# Designing an antibody Fv against a DUF7878 protein

One glutamate stood out on the target, a DUF7878 domain-containing protein from Hymenobacter: four consecutive residues of the starting antibody formed hydrogen bonds with it. All structures and outcomes here came from computation rather than experiment.

Target: MKFLFRITEVNKALLIKYPYAALDGSLTVLIKEVMFFDNEGISLLDFAMCVGKWLKEIATGSFLDFDYSSNEYEENPVLHFSRINNHYYTLHSAWVESYADNILGLGEITHCLRIFLQELDTYMQQEYGVAFSNIPLLTLH

Starting Fv: VH: EVKLVESGGGLVKPGGSLKLSCTASGITIGRGSMSWVRQIPEKRLEWVASIGRRGSTEYPDSVKGRFTISRDNVRNILYLQMSSLRSEDTALYYCARIESKNYWGQGTLVTVSS VL: DIVMTQAAFSNPVTLGTSASISCRSTKSYPLENLINETYWYLQKPGQSPQLLIYQGFMRASGVPDRFSSSGSGTDFTLRISRVEAEDVGVYYCAQRFEIPLTFGGGTKLEIK

Computed backbone of the complex, before any changes:
């Protein structure tokens, strides 16, 4: 699977102080090269903080559902990984009408999300001079 | 069904001003980026303005300082305020959403001629 | 600015045969997880542009499977298998990686 992004709007003054609203874009999720989710108007750093928090929980052995929801959206969850067991999850979104083959291994999900975070961090450093290490809410331990 | 309907085009003299409107239905224009794209007949398409979900605006150098994109999210209307018009601004002006979901209006003709 | 270059005319094609339309950009995008922001549009006579291909290879809703795209680096191709009379029009490639958003000059599909 892949998590693809495009930056559409940045408020550089807010990147460190208030990342929740500082970076907007499109998010695309592919499952085996098939489009699962493809939507604009995503708060990408808000999503990234949610991902980082969940990845930390998984790494400590807390196998929770992943949920990305926000009051800024009319329909929620934007993305949700429902736990089947400690190895497999199903992917859901209120923004997607129908699903095909949405059962995924935890290892694949976490690997692909870490790559997404690394690529977004690289892009921000190249384009805006701000890395995740400069943003307290995105600093992972 | 998504529908974008432009209006406000017409004949204007060089140095003049004109305000275009685009009424949208079936989409919420404030949820994502909206754009104006123009086309001189039988020539290439040219992007001329975009406004993002959080209100940031972008323009190419050819129109920067002369054109202003804005919107009314309550009425679901997109605007293009054009000033200091030149003959090279003569074109069919499309209102569009050109992100992952893609919608175009039918265009409104602006003619800049003395 | 990223320039998208197309020939003004395709090689004329016979109905029912394949056509290819080429596009070249002045820049490539190396990040793996950056959305491929290359697009193909068809403008039929008297109509507004309509999306055919988005994100480099994805067919838009309602577009027949005889339309496909390929490309790598800076070179992109739209392929039309079994060309039909309703395919006549001008085909534009576009990039949305960077502002200003830019379109190719258009390629007119010619039927023999």
């Amino acid at each position: 699977m892949k998590f693809l992004f495009r930056i559409t709007e940045v408020n550089k003054a807010l990147l460190i102080k208030y990342p929740y609203a500082a970076l907007d874009g499109s998010l695309t999720v592919l499952i085996k090269e098939v489009m699962f989710f493809d939507n604009e108007g995503i708060s990408l750093l808000d999503f990234a903080m949610c991902v980082g928090k969940w990845l930390k929980e998984i790494a400590t052995g807390s196998f929770l559902d992943f949920d990305y929801s926000s009051n800024e959206y009319e329909e929620n969850p934007v993305l949700h990984f429902s736990r089947i067991n400690n190895h497999y999850y199903t992917l859901h979104s209120a923004w997607v009408e129908s699903y095909a083959d949405n059962i995924l291994g935890l290892g694949e999900i976490t690997h692909c999300l870490r790559i997404f975070l690394q690529e977004l961090d690289t892009y921000m450093q190249q384009e805006y001079g701000v890395a995740f290490s400069n943003i307290p809410l995105l600093t992972l331990h | 069904e998504v529908k974008l309907v432009e209006s406000g085009g017409g004949l204007v003299k060089p140095g003049g001003s004109l305000k275009l409107s685009c009424t949208a239905s079936g989409i919420t224009i404030g949820r994502g980026s909206m754009s104006w794209v123009r086309q001189i007949p039988e020539k290439r398409l040219e992007w001329v303005a975009s406004i993002g979900r959080r209100g940031s605006t972008e323009y190419p150098d050819s129109v920067k300082g002369r054109f202003t994109i804005s919107r009314d999210n309550v009425r679901n209307i997109l605007y293009l305020q054009m000033s200091s018009l030149r003959s090279e601004d003569t074109a069919l002006y499309y209102c569009a959403r050109i992100e992952s979901k893609n919608y175009w209006g039918q265009g409104t003709l602006v003619t800049v001629s003395s | 600015d990223i320039v998208m270059t197309q020939a003004a005319f395709s090689n004329p094609v016979t109905l029912g045969t394949s056509a290819s339309i080429s596009c070249r950009s002045t820049k490539s995008y190396p990040l793996e997880n950056l959305i491929n922001e290359t697009y193909w549009y068809l403008q039929k006579p008297g109509q507004s542009p309509q999306l055919l291909i988005y994100q480099g290879f994805m067919r838009a809703s309602g577009v027949p499977d005889r339309f496909s795209s390929s490309g790598s680096g800076t070179d992109f191709t739209l392929r039309i298998s079994r060309v039909e009379a309703e395919d006549v029009g001008v085909y534009y490639c576009a990039q949305r990686f960077e502002i200003p958003l830019t379109f190719g000059g258009g390629t007119k599909l010619e039927i023999k």

That glutamate was Glu9. Binder residues are marked HC (heavy chain) or LC (light chain) and numbered sequentially along each chain; unmarked residues belong to the target.

## HC p.Ser100His + LC p.Glu37Trp

HC Ser100 in CDR-H3 grazed Asp38 and Glu40, while LC Glu37 in CDR-L1 formed a salt bridge with Arg6. The variant was predicted to underperform the starting design. No reliable pose emerged, so crowding by the larger rings was only a guess.

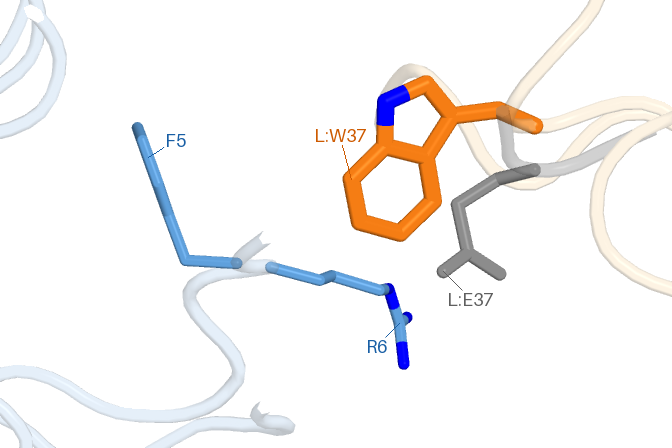
LC p.Glu37Trp on the earlier pose, with the old side chain gray, the new one orange, and target Phe5 and Arg6 blue. Each close-up shows one of several predicted models, with close polar atoms joined by dashes; only those that persist from model to model count as bonds in the text.

## HC p.Arg53Ser + LC p.Tyr54Met

HC Arg53 in CDR-H2 formed salt bridges with Asp24 and Glu72 and hydrogen bonds with Glu9, Gly41 and Ser43. Framework LC Tyr54 rested against Met35. These changes yielded a weaker modelled grip and an uncertain pose. Serine probably could not replace a long, positive side chain among those acids.

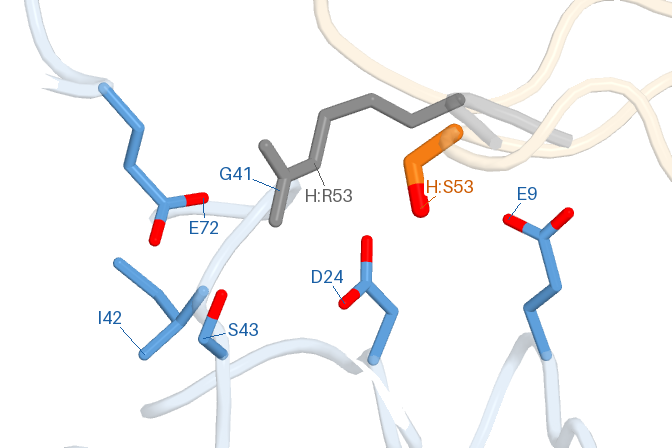
HC p.Arg53Ser on the earlier pose, near target Asp24 and Glu72.

## HC p.Arg53Ser + LC p.Glu32Trp

The same arginine change accompanied replacement of LC Glu32 in CDR-L1, which paired with Lys2 and bonded to Glu119 through its backbone. Predicted binding went down. The binder could not be placed reliably, perhaps because both chains gave up salt bridges.

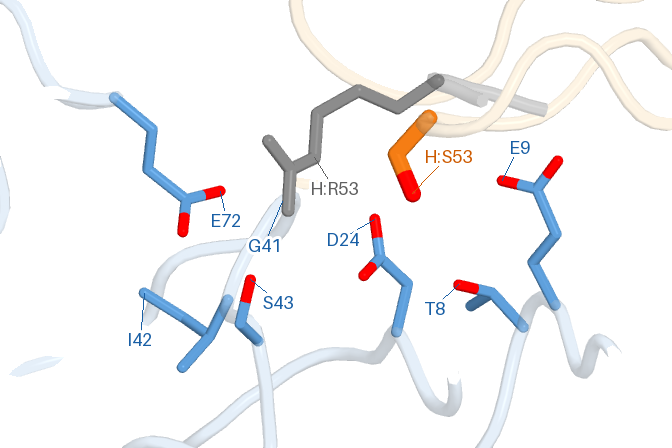
HC p.Arg53Ser on the earlier pose, near target Glu9, Asp24 and Glu72.

## HC p.Gly32Ser + HC p.Arg53Leu

HC Gly32 in CDR-H1 brushed Glu40, while HC Arg53 held Asp24 and Glu72. These changes were expected to lower affinity, and left the pose unresolved. Leucine offered bulk without charge, probably a poor match for carboxylates.

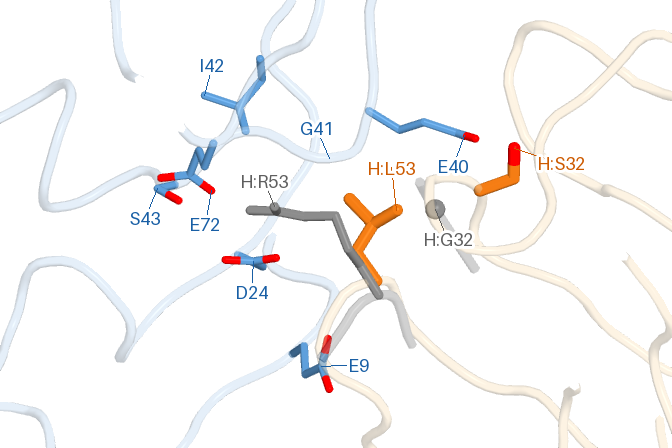
HC p.Gly32Ser + HC p.Arg53Leu on the earlier pose, near target Asp24, Glu40 and Glu72.

## HC p.Arg53Leu + HC p.Arg54Ile

HC Arg54 shared its neighbour's acidic partners and also lay against Glu9 and Ala21. Replacing both arginines weakened computed binding. No dependable pose remained, plausibly because two hydrophobic residues left the acids uncompensated.

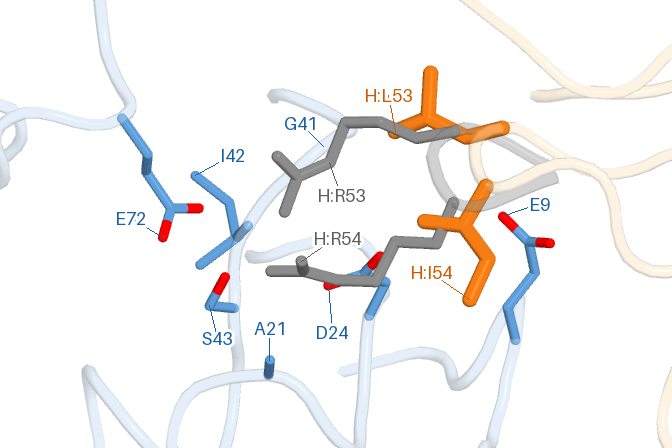
HC p.Arg53Leu + HC p.Arg54Ile near target Ala21, Asp24 and Glu72.

## HC p.Arg53Ala + LC p.Asn33Glu

HC Arg53 bridged the acids; LC Asn33 in CDR-L1 bonded to the backbones of Phe3 and Phe5 and touched Leu4 and Glu119. The predicted outcome was a loss of affinity. Placement was uncertain, but repulsion from Glu119 may have compounded the arginine's loss.

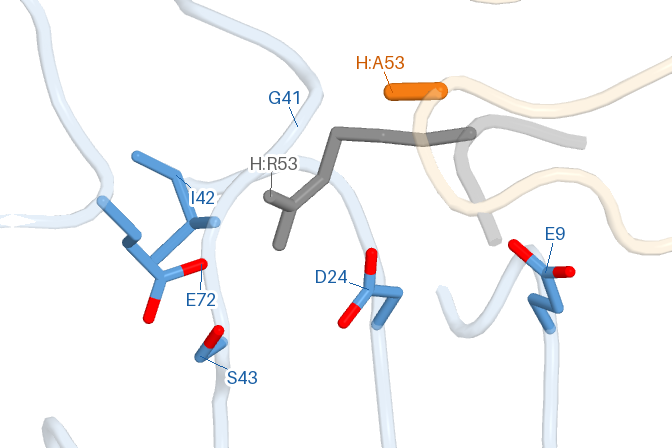
HC p.Arg53Ala on the earlier pose, near target Asp24, Ser43 and Glu72.

## HC p.Gly52Arg + HC p.Arg53Thr

This pair moved the acid-binding arginine one position earlier, where glycine had skimmed Glu9. The variant was predicted to underperform the start, still the best design so far. It gave no trustworthy pose, suggesting that the charge needed exact placement or that HC position 52 lacked room.

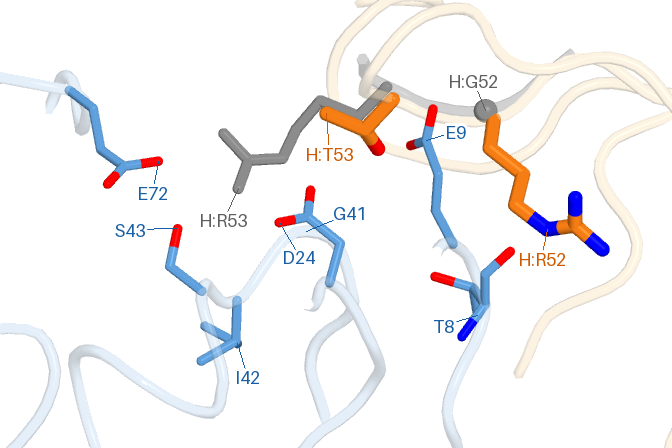
HC p.Gly52Arg + HC p.Arg53Thr on the earlier pose, near target Glu9, Asp24 and Glu72.

## HC p.Glu99Gly + LC p.Met58Tyr

HC Glu99 in CDR-H3 paired with Arg6 but pressed against the like-charged Glu40; LC Met58 in CDR-L2 touched Met35. The changes yielded a firmer modelled grip and were carried forward. Glycine made no lasting contact, tyrosine met Met35, and LC Arg96 settled against Arg6. Relief of repulsion may have outweighed the lost salt bridge.

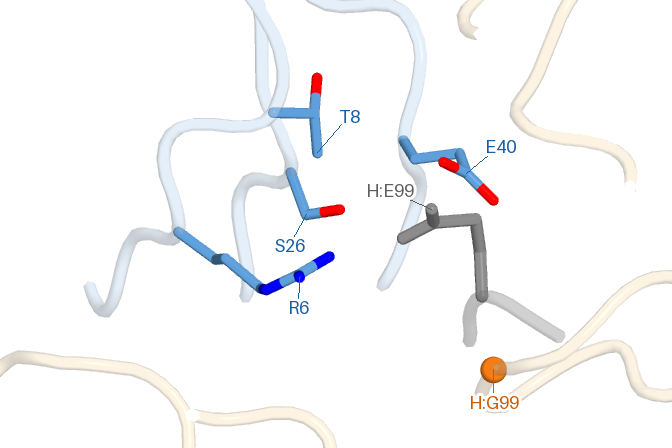
HC p.Glu99Gly near target Arg6 and Glu40.

## LC p.Arg96Gly + LC p.Glu98Arg

In CDR-L3, LC Arg96 made a backbone hydrogen bond to Arg6 but brought two positive charges together; LC Glu98 had no stable partner. Predicted binding went up, and both changes were kept. Glycine let go of the target, LC Arg98 paired with Glu127, and LC Tyr29 reached Tyr123 and Glu127, although some HC contacts disappeared. Better charge matching was the likely reason.

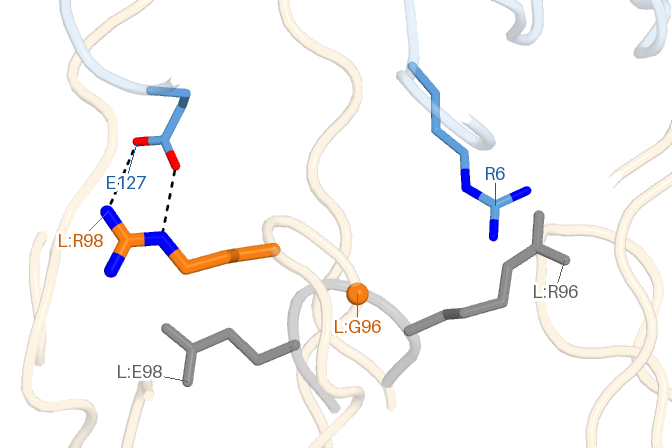
LC p.Arg96Gly + LC p.Glu98Arg near target Arg6 and Glu127.

## HC p.Ser56Gly + LC p.Arg98Tyr

HC Ser56 in CDR-H2 held Glu9 through both backbone and side chain, and LC Arg98 paired with Glu127. These changes were expected to lower affinity relative to the best design so far. Glycine retained only the backbone bond, and tyrosine merely leaned on Glu127. A new salt bridge from LC Lys27 to Glu127 apparently did not compensate.

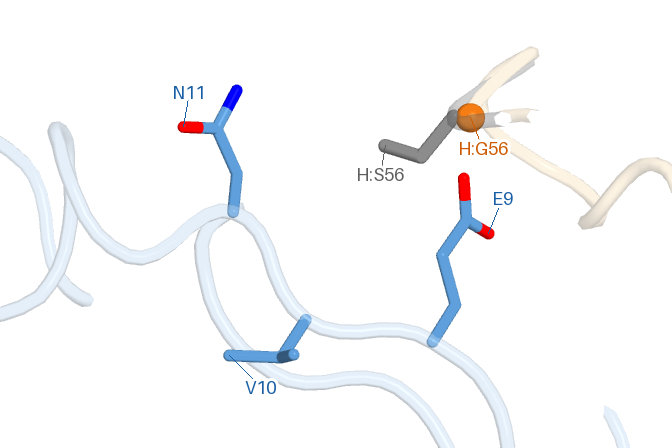
HC p.Ser56Gly near target Glu9, Val10 and Asn11.

## LC p.Glu37Ala + LC p.Tyr58Trp

LC Glu37 still paired with Arg6, whereas LC Tyr58 no longer touched the target consistently. The changes strengthened computed binding and were retained. Alanine stayed against Arg6, tryptophan reached Met35, and the HC gained contacts with Thr8, Asp38 and Glu40, while CDR-L1 lost some helix contacts. The broader ring may have helped, and the Arg6 salt bridge appeared dispensable.

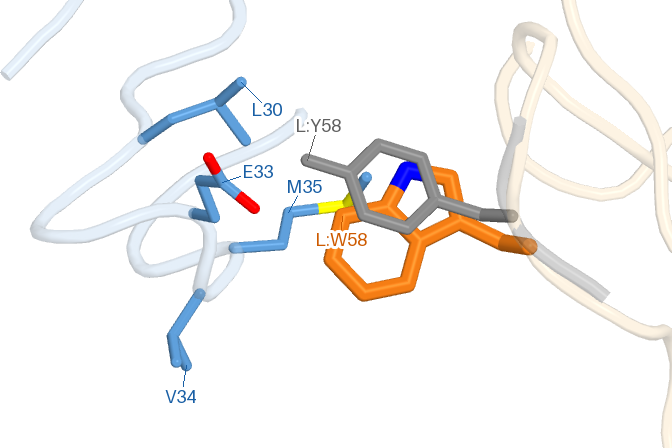
LC p.Tyr58Trp near target Leu30 and Met35, with the old binder laid onto the new pose.

## LC p.Phe97Tyr + LC p.Arg98Gln

LC Phe97 in CDR-L3 nestled against Phe5, Arg6 and Tyr123 and bonded to the Ile7 backbone; LC Arg98 touched Tyr123 and paired with Glu127. The predicted outcome was reduced affinity. Tyrosine made only a backbone hydrogen bond to Tyr123, and glutamine a hydrogen bond to Glu127. The added hydroxyl may have disrupted aromatic packing, while glutamine lacked the complementary charge.

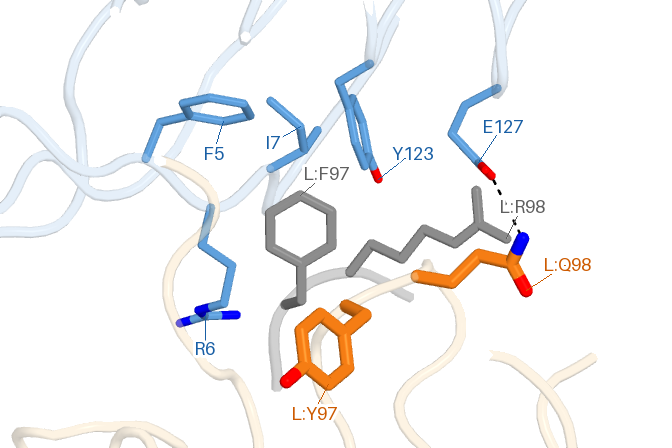
LC p.Phe97Tyr + LC p.Arg98Gln near target Phe5, Tyr123 and Glu127.

## HC p.Arg54Tyr + LC p.Ile99Gln

HC Arg54 bridged Asp24 and Glu72, while LC Ile99 in CDR-L3 scarcely reached Ile7 and Thr8. The variant was predicted to underperform the best design so far. Tyrosine kept similar packing and hydrogen-bonded to Ser43 and Glu72; glutamine engaged Thr8 and the Ile7 backbone. These neutral contacts probably could not replace the salt bridges.

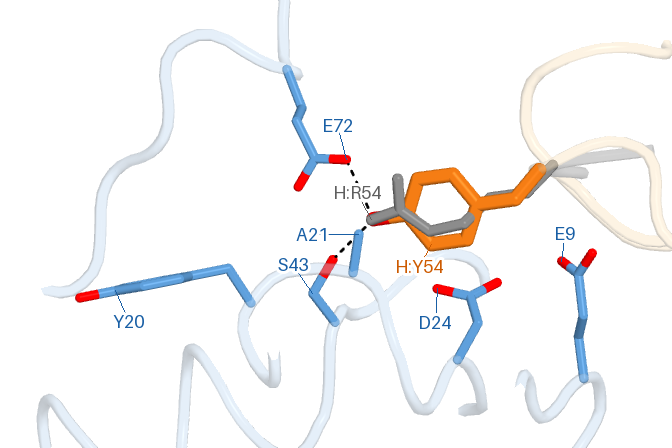
HC p.Arg54Tyr near target Asp24, Ser43 and Glu72.

## HC p.Gly52Ser + LC p.Ile99Tyr

HC Gly52 lightly touched Glu9, as LC Ile99 did Ile7 and Thr8. Changing them yielded a far weaker modelled grip. Serine bonded to Glu9 and tyrosine grazed Thr8, but HC Arg53 lost its hydrogen bonds to Glu9 and Gly41. Even a small side chain may have displaced the loop.

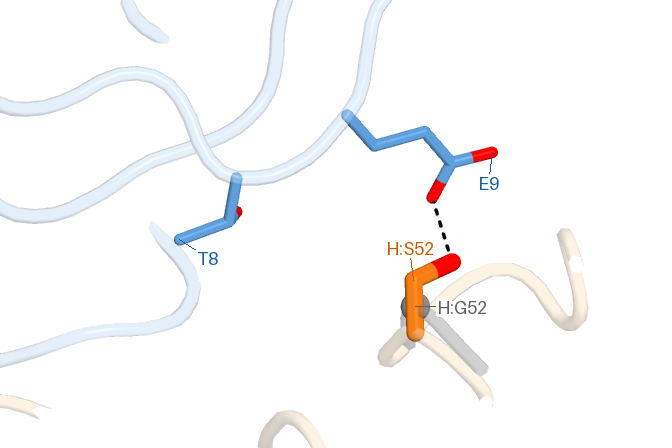
HC p.Gly52Ser near target Thr8 and Glu9.

## HC p.Gly52Ile + LC p.Gln55Lys

HC Gly52 sat beside Glu9, and LC Gln55 in CDR-L2 hydrogen-bonded to Thr28 and Asp38. Predicted binding went down sharply, with no reliable pose. Branched isoleucine may have crowded CDR-H2, although losing the glutamine's bonds could also have mattered.

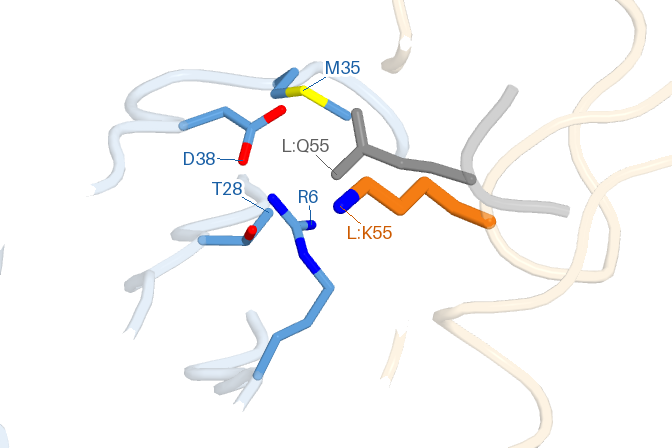
LC p.Gln55Lys near target Arg6, Thr28 and Asp38.

## What the target wanted

The overall best design carried HC p.Glu99Gly + LC p.Glu37Ala + LC p.Met58Trp + LC p.Arg96Gly + LC p.Glu98Arg. Its interface was modelled with confidence, and its predicted binding far exceeded that of the start.

Final Fv: VH: EVKLVESGGGLVKPGGSLKLSCTASGITIGRGSMSWVRQIPEKRLEWVASIGRRGSTEYPDSVKGRFTISRDNVRNILYLQMSSLRSEDTALYYCARIGSKNYWGQGTLVTVSS VL: DIVMTQAAFSNPVTLGTSASISCRSTKSYPLENLINATYWYLQKPGQSPQLLIYQGFWRASGVPDRFSSSGSGTDFTLRISRVEAEDVGVYYCAQGFRIPLTFGGGTKLEIK

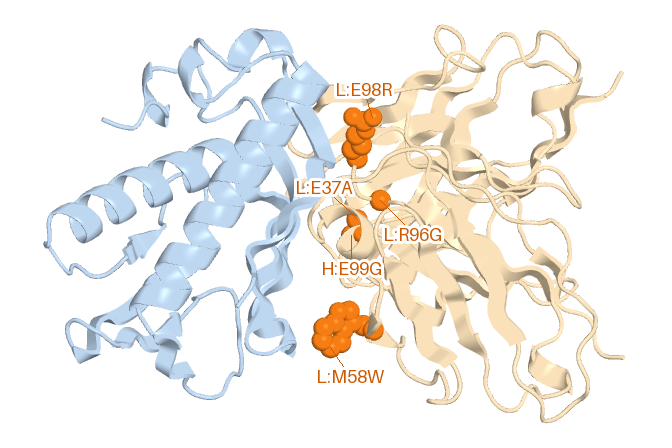
The final complex, with the target pale blue, the binder pale orange and changed side chains as orange spheres.

Because changes came in pairs, individual preferences remained inferences. On the HC, the predictions favored arginines at 53 and 54 facing Asp24 and Glu72, with glycine at 52 and serine at 56 beside Glu9. On the LC, they favored phenylalanine at 97 against Phe5 and Tyr123, arginine at 98 opposite Glu127, tryptophan at 58 on Met35, and hydrogen-bonding glutamine at 55. Small residues suited HC 99, LC 37 and LC 96 around Arg6.

The designs predicted to bind best avoided like charges near Arg6 and Glu40, any side chain at HC 52, and neutral replacements for the arginines facing the target's acids.